Designing an antibody Fv against SdhE

The starting design is an antibody Fv, made of heavy-chain (HC) and light-chain (LC) variable domains, set against the FAD assembly factor SdhE from Alphaproteobacteria. All structures and binding outcomes here are computer predictions rather than measurements.

Starting design: VH: QVQLKESGPGLVAPSQSLSITCTVSGFSLADYVLHWVRQPPGKGLEWLGVILFTGSTSYNSALMSRVSISKDNSKSQVFLKMKSLQTDDTAMYYCARDYVDDDYGHRNIDYWGQGTSVTVSS VL: QAVVTQESALTTSPGETVTLTCRSSTGAVASRHHVNWVQEKPDHLFTGLIGGTSNRIPGVPARFSGSLIGDKAALTITGAQTEDEAIYFCALQTPYPVVFGGGTKLTVL

Target: MSFNSLKKTIKYRVSYSGTKETDILYKRYFINQLDKFNQKDLEDIESLLNQFSDNEIYNFLTSKVIIPLEFKRIFNKILNEK

Predicted starting complex, target first:
């Protein structure tokens, strides 16, 4: 799967979430940081977007639910906004 | 020049399957999102589903058990398959292009194919 | 299950400003719904006009504009022309599926 296709798919998926609160977080954590993600990061992000609902991802991003172990690496990177 | 062209069987017997091909030119399927939409005679538009840049799909929930969308970027083709057709599946079938602008991923359905007529005969 | 409602028909005259609206049964239409406006002319000629609620698609005449008015999305034609006689559909992109309105038949007399 090409790097460019992954990047575009993630941008499309996170541009719209159904709630204003989730749209703000998606812009902050995915759209605004998109250029720092490498191929593996984008694959992991697409995987989490395909596996979880927007509400579940919101709960992960706001620390309301414990992040599944297999996604801890990518969430640590997502939440580190440097 | 952007063009989309649907090609299908025209006439299908009830309970059979439908295959429609959307052949595109003037752009790369890797760079755009494609929708399938149908219009029954004298009625409005019904969205069938979408295929994204990576080939990930999403479908109209009322139809998702019967609809499958796939593509072949190298052939510039998008495929719609539907099974278990009935007479109320008679419609014009369209593919439509959706581009995502660079700002916030705004969705813009811009170009449509001419459509292909499918009649499900009793 | 969203139901998207449009005026069934509107009549205008050349040179007039006309506004078509698009309402959702689930609540106020907002920019996050990524409203699209599509024009249908005979025979089944579909052309995108507006995407992302207000983004005029390249090549679309400047007289077409999209906006939000109150709780609804709106397509405004400023200075309608006889060739604008068509059916206009709006589409709301909720998280899945995409929902089309029933279409507005615009007559220009």
């Amino acid at each position: 799967m090409s790097f460019n296709s992954l990047k575009k798919t993630i941008k499309y998926r996170v541009s719209y979430s159904g709630t204003k609160e989730t749209d703000i977080l998606y812009k902050r954590y995915f759209i605004n940081q998109l250029d720092k993600f490498n191929q593996k990061d984008l694959e992991d992000i697409e995987s989490l977007l395909n596996q979880f609902s927007d509400n579940e991802i919101y709960n992960f991003l706001t620390s309301k639910v414990i992040i599944p172990l297999e996604f801890k690496r990518i969430f640590n990177k997502i939440l580190n906004e440097k | 020049q952007v063009q989309l062209k649907e090609s299908g069987p025209g006439l299908v017997a009830p309970s059979q399957s439908l295959s429609i091909t959307c052949t595109v030119s003037g752009f790369s399927l890797a760079d755009y999102v494609l929708h399938w939409v149908r219009q029954p005679p004298g009625k409005g538009l019904e969205w069938l589903g979408v295929i994204l840049f990576t080939g990930s799909t999403s479908y109209n929930s009322a139809l998702m058990s019967r609809v499958s969308i796939s593509k072949d970027n190298s052939k510039s083709q998008v495929f719609l398959k539907m099974k278990s057709l009935q007479t109320d599946d008679t419609a014009m079938y369209y593919c439509a292009r959706d581009y995502v602008d660079d700002d916030y991923g705004h969705r813009n359905i811009d170009y449509w194919g001419q459509g292909t007529s499918v009649t499900v005969s009793s | 299950q969203a139901v998207v409602t449009q005026e069934s028909a509107l009549t205008t005259s050349p040179g007039e400003t006309v506004t078509l609206t698009c309402r959702s049964s689930t609540g106020a239409v907002a920019s996050r719904h990524h409203v699209n406006w599509v024009q249908e002319k005979p025979d089944h000629l579909f052309t995108g006009l507006i995407g992302g609620t207000s983004n005029r698609i390249p090549g679309v005449p400047a007289r077409f504009s999209g906006s939000l008015i109150g709780d609804k999305a709106a397509l405004t034609i400023t200075g309608a022309q006889t060739e604008d006689e068509a059916i206009y559909f709006c589409a709301l992109q909720t998280p899945y599926p995409v929902v089309f309105g029933g279409g507005t038949k615009l007559t220009v007399l």

Numbering is sequential along each chain. Binder residues carry HC or LC, and residues without a chain label belong to SdhE.

The heavy chain lies against the target's first helix. HC Val33, HC Leu52, HC Val100 and HC Arg107 surround Tyr12, to which HC Asp98 hydrogen-bonds. HC Phe53 and HC Thr54 cover the area around Thr9, and HC Asp31 forms a salt bridge with Lys8. The light chain meets the loop from Ser15 to Thr19. Each step makes replacements in the running best and is compared with it.

LC Pro95 rests on Tyr16. Would LC P95S make a stronger or weaker binder? Stronger, by prediction, and it becomes the running best. The serine only grazes Tyr16 and Gly18, but HC His35 and HC Arg107 gain hydrogen bonds to Tyr12, and HC Ser56 gains one to Asn50. Removing the rigid proline may let the whole interface settle.

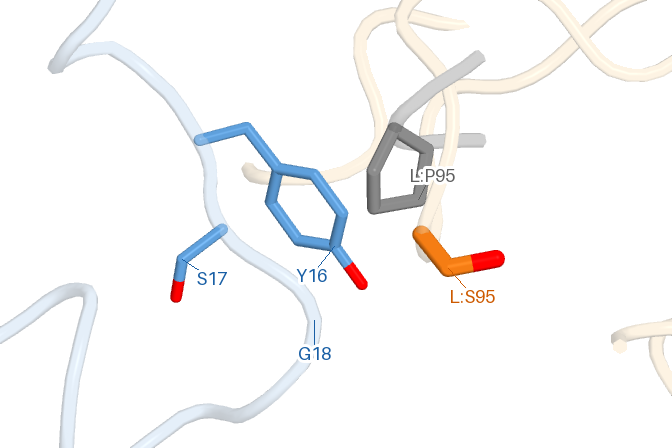
LC P95S near Tyr16, Ser17 and Gly18, with the old side chain gray, the new one orange and target residues blue. In every panel, a dashed line is a polar contact in that particular model; only those that persist from model to model count as bonds in the text.

HC Asp31 now only brushes Lys8, HC Phe53 lies against Ser5, Lys8 and Thr9, and HC Tyr104 skims Ser15. Does HC D31T/F53W/Y104F leave binding unchanged? No, predicted binding falls sharply, and no reliable complex emerges. Tryptophan may be too large against the helix, but the replacements cannot be judged separately.

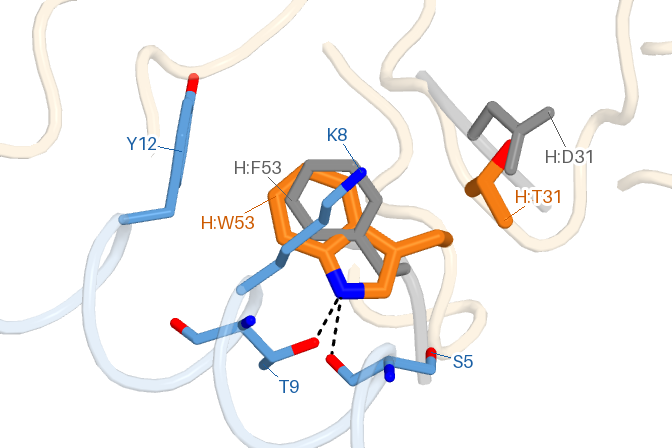
HC F53W and HC D31T beside Ser5, Lys8, Thr9 and Tyr12.

LC Arg32 hydrogen-bonds to Tyr16, contacts Lys20 and forms a salt bridge with Asp23. What is your call on LC R32V: keep, cut or indifferent? Cut; modelled binding worsens. Valine touches only Gly18. Short and uncharged, it cannot pair with Asp23, which probably contributes to the loss.

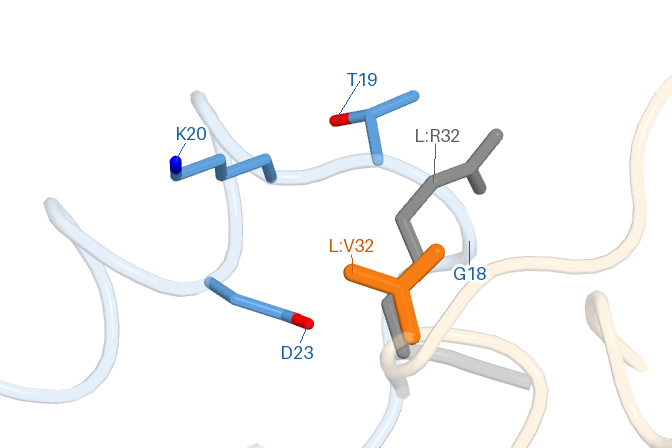
LC R32V near Gly18, Thr19, Lys20 and Asp23, with the old binder laid onto the new pose.

HC Thr54 nestles among Met1, Ser5, Leu6, Thr9 and Glu46, hydrogen-bonding to Glu46 and, through its backbone, to Thr9. Would HC T54S be worth keeping? No, computed binding declines. Serine preserves the hydrogen bonds but leaves Ser5 and Leu6, suggesting that threonine's methyl group supplies useful packing in this design.

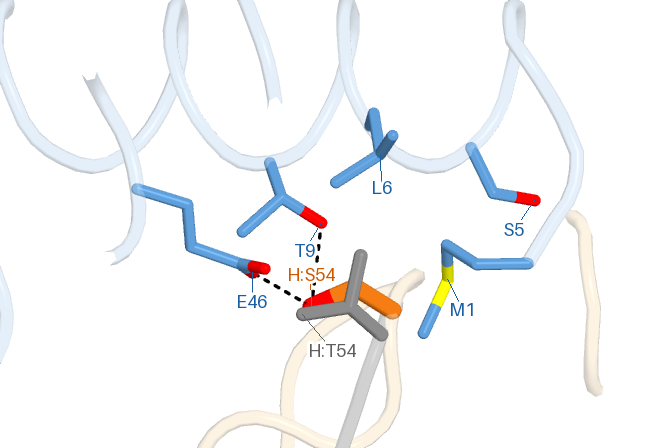
HC T54S among Met1, Ser5, Leu6, Thr9 and Glu46.

HC Thr54 therefore stays in that niche, while HC Tyr104 and HC Gly105 hardly reach Ser15. Would HC T54N/Y104K/G105L be a gain or a loss? A predicted loss. The asparagine bonds to Thr9 and Glu46 but misses Ser5 and Leu6, the lysine finds no lasting partner, and the leucine meets Lys11 and Ile31. Thinner packing at HC position 54 is one possible cause.

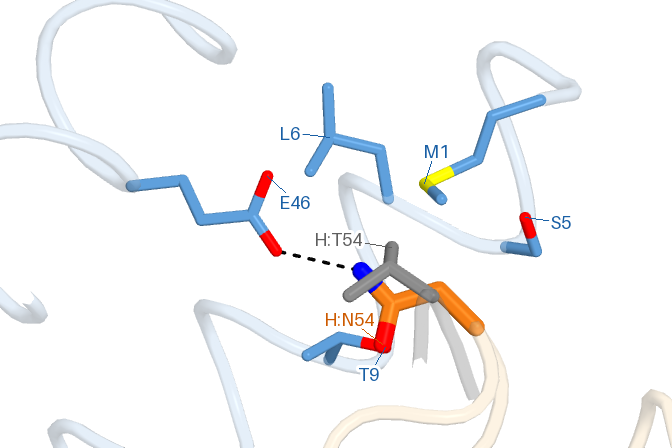
HC T54N with Met1, Ser5, Leu6, Thr9 and Glu46.

HC Val100 contacts Tyr12, HC Tyr104 skims Ser15, and LC Thr94 brushes Tyr16 through Gly18. Would HC V100I/Y104F with LC T94P bind more strongly or more weakly? More weakly, the model says. The isoleucine stays on Tyr12, the phenylalanine reaches Ile31, and the proline grazes Gly18. Hydrogen bonds from HC Ser56 to Asn50 and from LC Arg32 to Tyr16 disappear, which may outweigh the added packing.

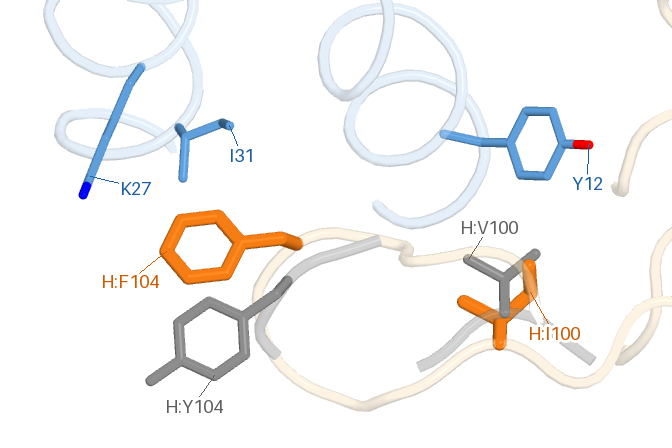
HC Y104F and HC V100I with Tyr12, Lys27 and Ile31.

HC Val33, in CDR-H1, sits against Tyr12. Does HC V33M leave binding unchanged? No, predicted binding drops steeply, and the binder cannot be placed with confidence. There may be too little room beside Tyr12 for the longer methionine.

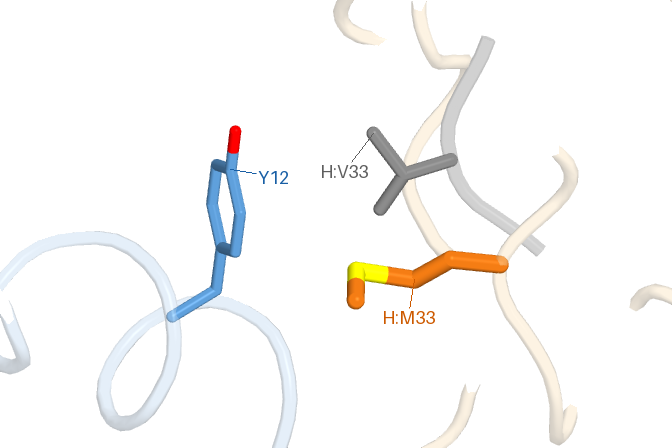
HC V33M next to Tyr12.

HC Val100 meets the same tyrosine from CDR-H3. Is HC V100F one to keep, to cut or to shrug at? Keep; computed binding improves, and it joins LC P95S in the running best. Phenylalanine spans Lys11 and Tyr12, and HC Asp102 gains a salt bridge with Lys11, although HC Arg107 loses a hydrogen bond to Tyr12. The broad ring probably helps by covering more of the helix.

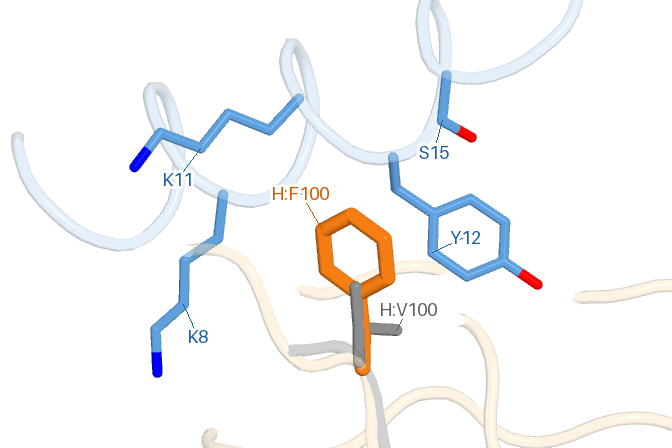
HC V100F beside Lys8, Lys11, Tyr12 and Ser15.

HC Thr54 still fills its niche, bonding to Thr9 and Glu46. If HC T54L were adopted, would it be worth keeping? No, binding is expected to decline. Leucine touches Met1, Ser5 and Leu6 but gives up Thr9 and Glu46. Hydrophobic packing alone seems a poor substitute for those hydrogen bonds.

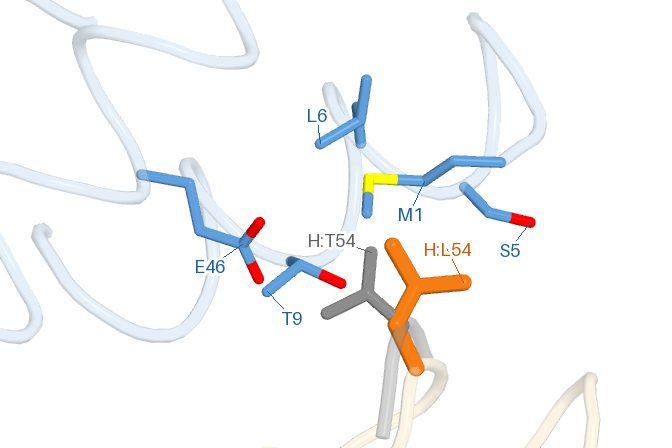
HC T54L among Met1, Ser5, Leu6, Thr9 and Glu46.

HC Arg107 lies on Tyr12 and hydrogen-bonds to its backbone and to Ser15. Would HC R107Q be a gain or a loss? Neither, by prediction, so the running best stands. Glutamine bonds to Tyr12, and LC Pro97 settles onto Tyr12 and Tyr16, while LC Arg32 and LC His33 lose their packing on Tyr16. These shifts appear to cancel.

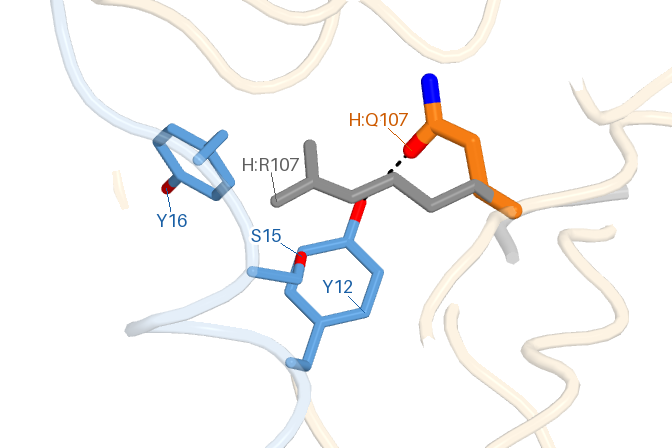
HC R107Q near Tyr12, Ser15 and Tyr16.

HC Val33 remains against Tyr12. Would HC V33G give a stronger or weaker binder? A far weaker one in the model, with no dependable bound arrangement. Since removing the side chain fares as badly as lengthening it, the site seems to need something close to valine's size and shape.

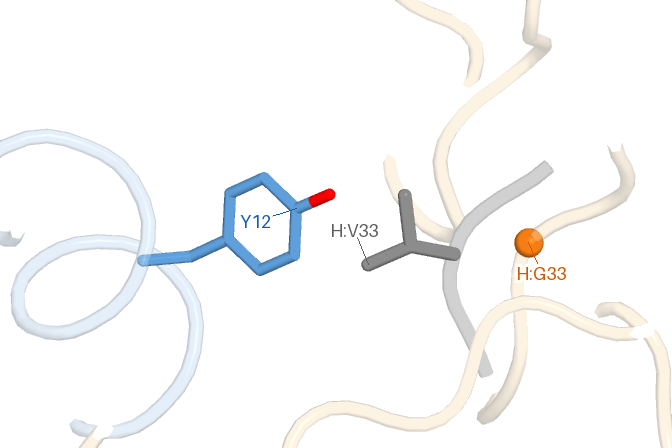
HC V33G next to Tyr12.

HC Thr54 occupies its niche, HC Asp98 touches and bonds to Tyr12, and LC Arg32 pairs with Asp23 while contacting Tyr16, Thr19 and Lys20. Does HC T54S/D98N with LC R32Y leave binding unchanged? No, computed binding goes down. The serine again leaves Ser5 and Leu6, the asparagine keeps a hydrogen bond to Tyr12, and the tyrosine reaches only Gly18. The salt bridges to Asp23 and Lys11 both vanish, a plausible cost, though no single replacement can be blamed.

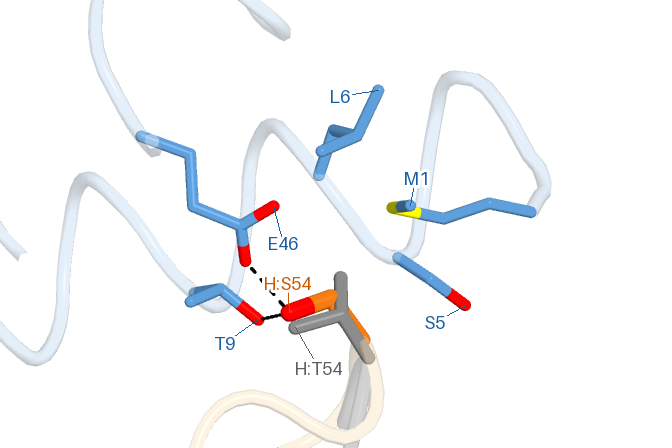
HC T54S with Met1, Ser5, Leu6, Thr9 and Glu46.

HC Ser56 hydrogen-bonds to Glu46 and Asn50. How would you call HC S56T: keep, cut or indifferent? Indifferent; predicted binding is about flat, and serine stays. Threonine bonds only to Glu46, so the link to Asn50 may matter little.

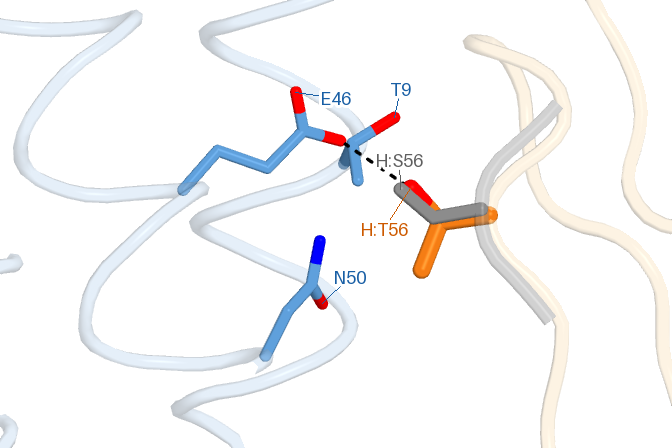
HC S56T near Thr9, Glu46 and Asn50.

HC Thr54 holds its place by Thr9 and Glu46, HC Arg107 engages Tyr12 and Ser15, and LC Tyr96 just reaches Arg13. Would HC T54S/R107Q with LC Y96R be worth keeping? Yes, modelled binding improves, and all three enter the running best. The serine bonds to Thr9 and Glu46, the glutamine bonds to Tyr12, and LC Pro97 again meets Tyr12 and Tyr16. The new arginine merely grazes Tyr16. These contacts do not explain the gain: HC T54S alone was unfavorable in an earlier design, HC R107Q was neutral, and LC Y96R has no test of its own.

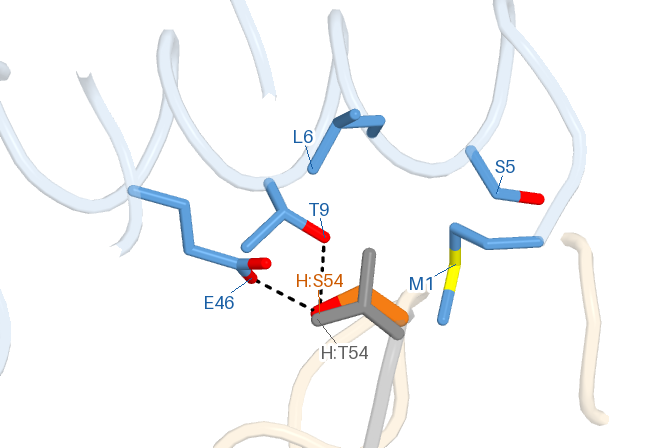
HC T54S beside Met1, Ser5, Leu6, Thr9 and Glu46.

HC Phe53 rests on Ser5 and Lys8, HC Gln107 bonds to Tyr12, and LC Pro97 spans Tyr12 and Tyr16. Would HC F53D/Q107N with LC P97R be a gain or a loss? A large predicted loss, leaving no trustworthy complex to inspect. Putting charges at two nonpolar packing positions may be responsible, though the shorter amide could also contribute.

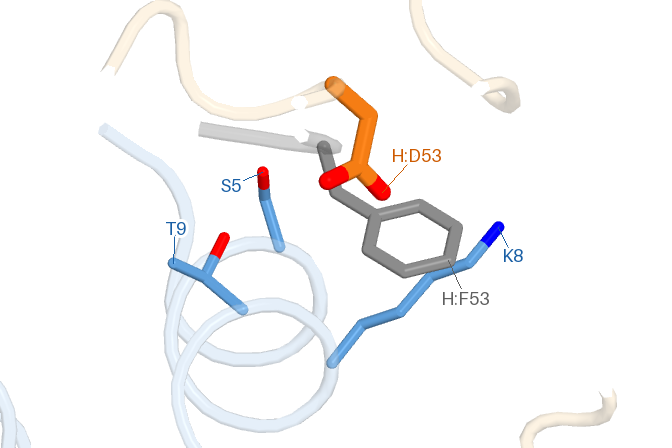
HC F53D near Ser5, Lys8 and Thr9.

HC Ser56 bonds to Glu46, HC Ser58 skims Tyr16, and LC Pro97 still touches Tyr12 and Tyr16. Would HC S56P/S58L with LC P97N make a stronger or weaker binder? Much weaker, as computed. The new proline contacts Thr9 and Glu46 but cannot donate a hydrogen bond, the leucine meets Arg13, and the asparagine makes no stable contact. LC Arg32 also loses its salt bridge with Asp23. Together these losses probably outweigh the new packing.

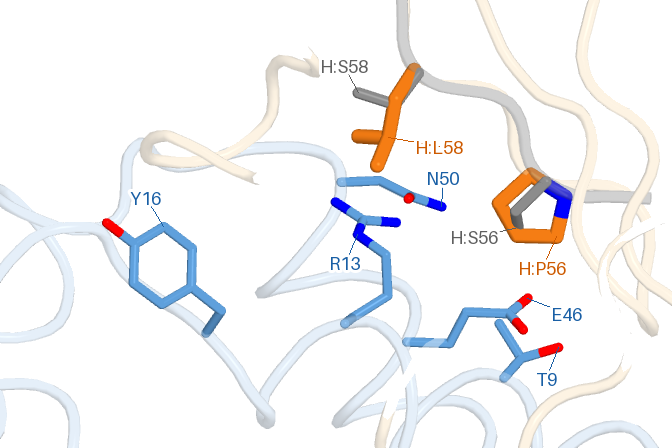
HC S56P and HC S58L with Thr9, Arg13, Tyr16, Glu46 and Asn50.

HC Leu52 lies against Thr9 and Tyr12. Does HC L52F leave binding unchanged? No, predicted binding goes down. Phenylalanine keeps both partners and adds Arg13, but LC Pro97 leaves Tyr12 and Tyr16, and HC Asp102 loses its packing on Lys11. The larger ring may shift the binder at the expense of its fit elsewhere.

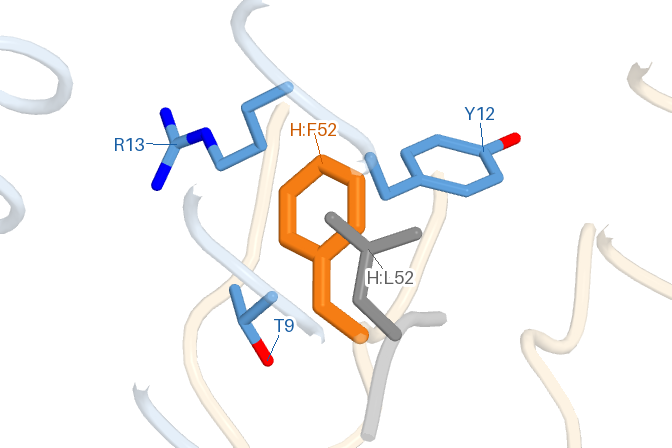
HC L52F beside Thr9, Tyr12 and Arg13.

The best design overall carries HC T54S/V100F/R107Q and LC P95S/Y96R. It is predicted to bind far better than the start, with a confidently modelled interface.

Final design: VH: QVQLKESGPGLVAPSQSLSITCTVSGFSLADYVLHWVRQPPGKGLEWLGVILFSGSTSYNSALMSRVSISKDNSKSQVFLKMKSLQTDDTAMYYCARDYFDDDYGHQNIDYWGQGTSVTVSS VL: QAVVTQESALTTSPGETVTLTCRSSTGAVASRHHVNWVQEKPDHLFTGLIGGTSNRIPGVPARFSGSLIGDKAALTITGAQTEDEAIYFCALQTSRPVVFGGGTKLTVL

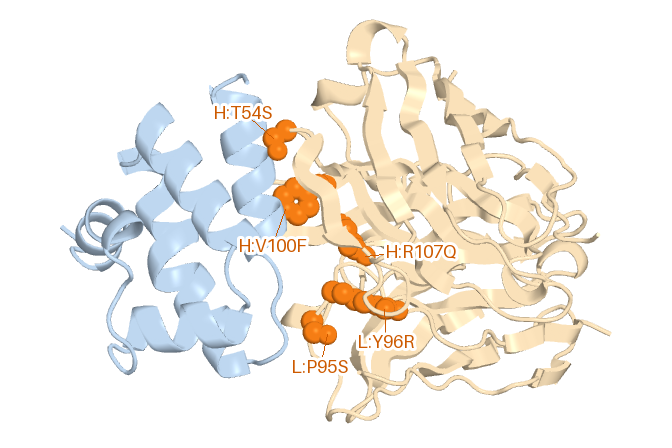
The whole final complex, with SdhE pale blue, the binder pale orange and side chains that differ from the start as orange spheres.

The predictions favor a close fit around Tyr12. That means valine at HC 33, leucine at HC 52, hydrogen-bonding groups at HC 98 and HC 107, and phenylalanine at HC 100, whose ring also covers Lys11 beside the salt bridge from HC Asp102. Toward the start of the helix, they favor retaining HC Phe53, with small hydroxyl side chains at HC 54 for Thr9 and Glu46 and at HC 56 for Glu46. Serine at HC 54 is favored only in the company of HC Gln107 and LC Arg96. On the light chain, they favor serine over proline at LC 95, arginine at LC 32 to reach Asp23, and proline at LC 97 against Tyr12 and Tyr16.

They disfavor lengthening or removing the side chain at HC 33, adding bulk at HC 52, making HC 54 purely hydrophobic and dropping the charge at LC 32. Replacing HC Phe53 or LC Pro97 also looks risky, though that evidence comes only from steps with several replacements.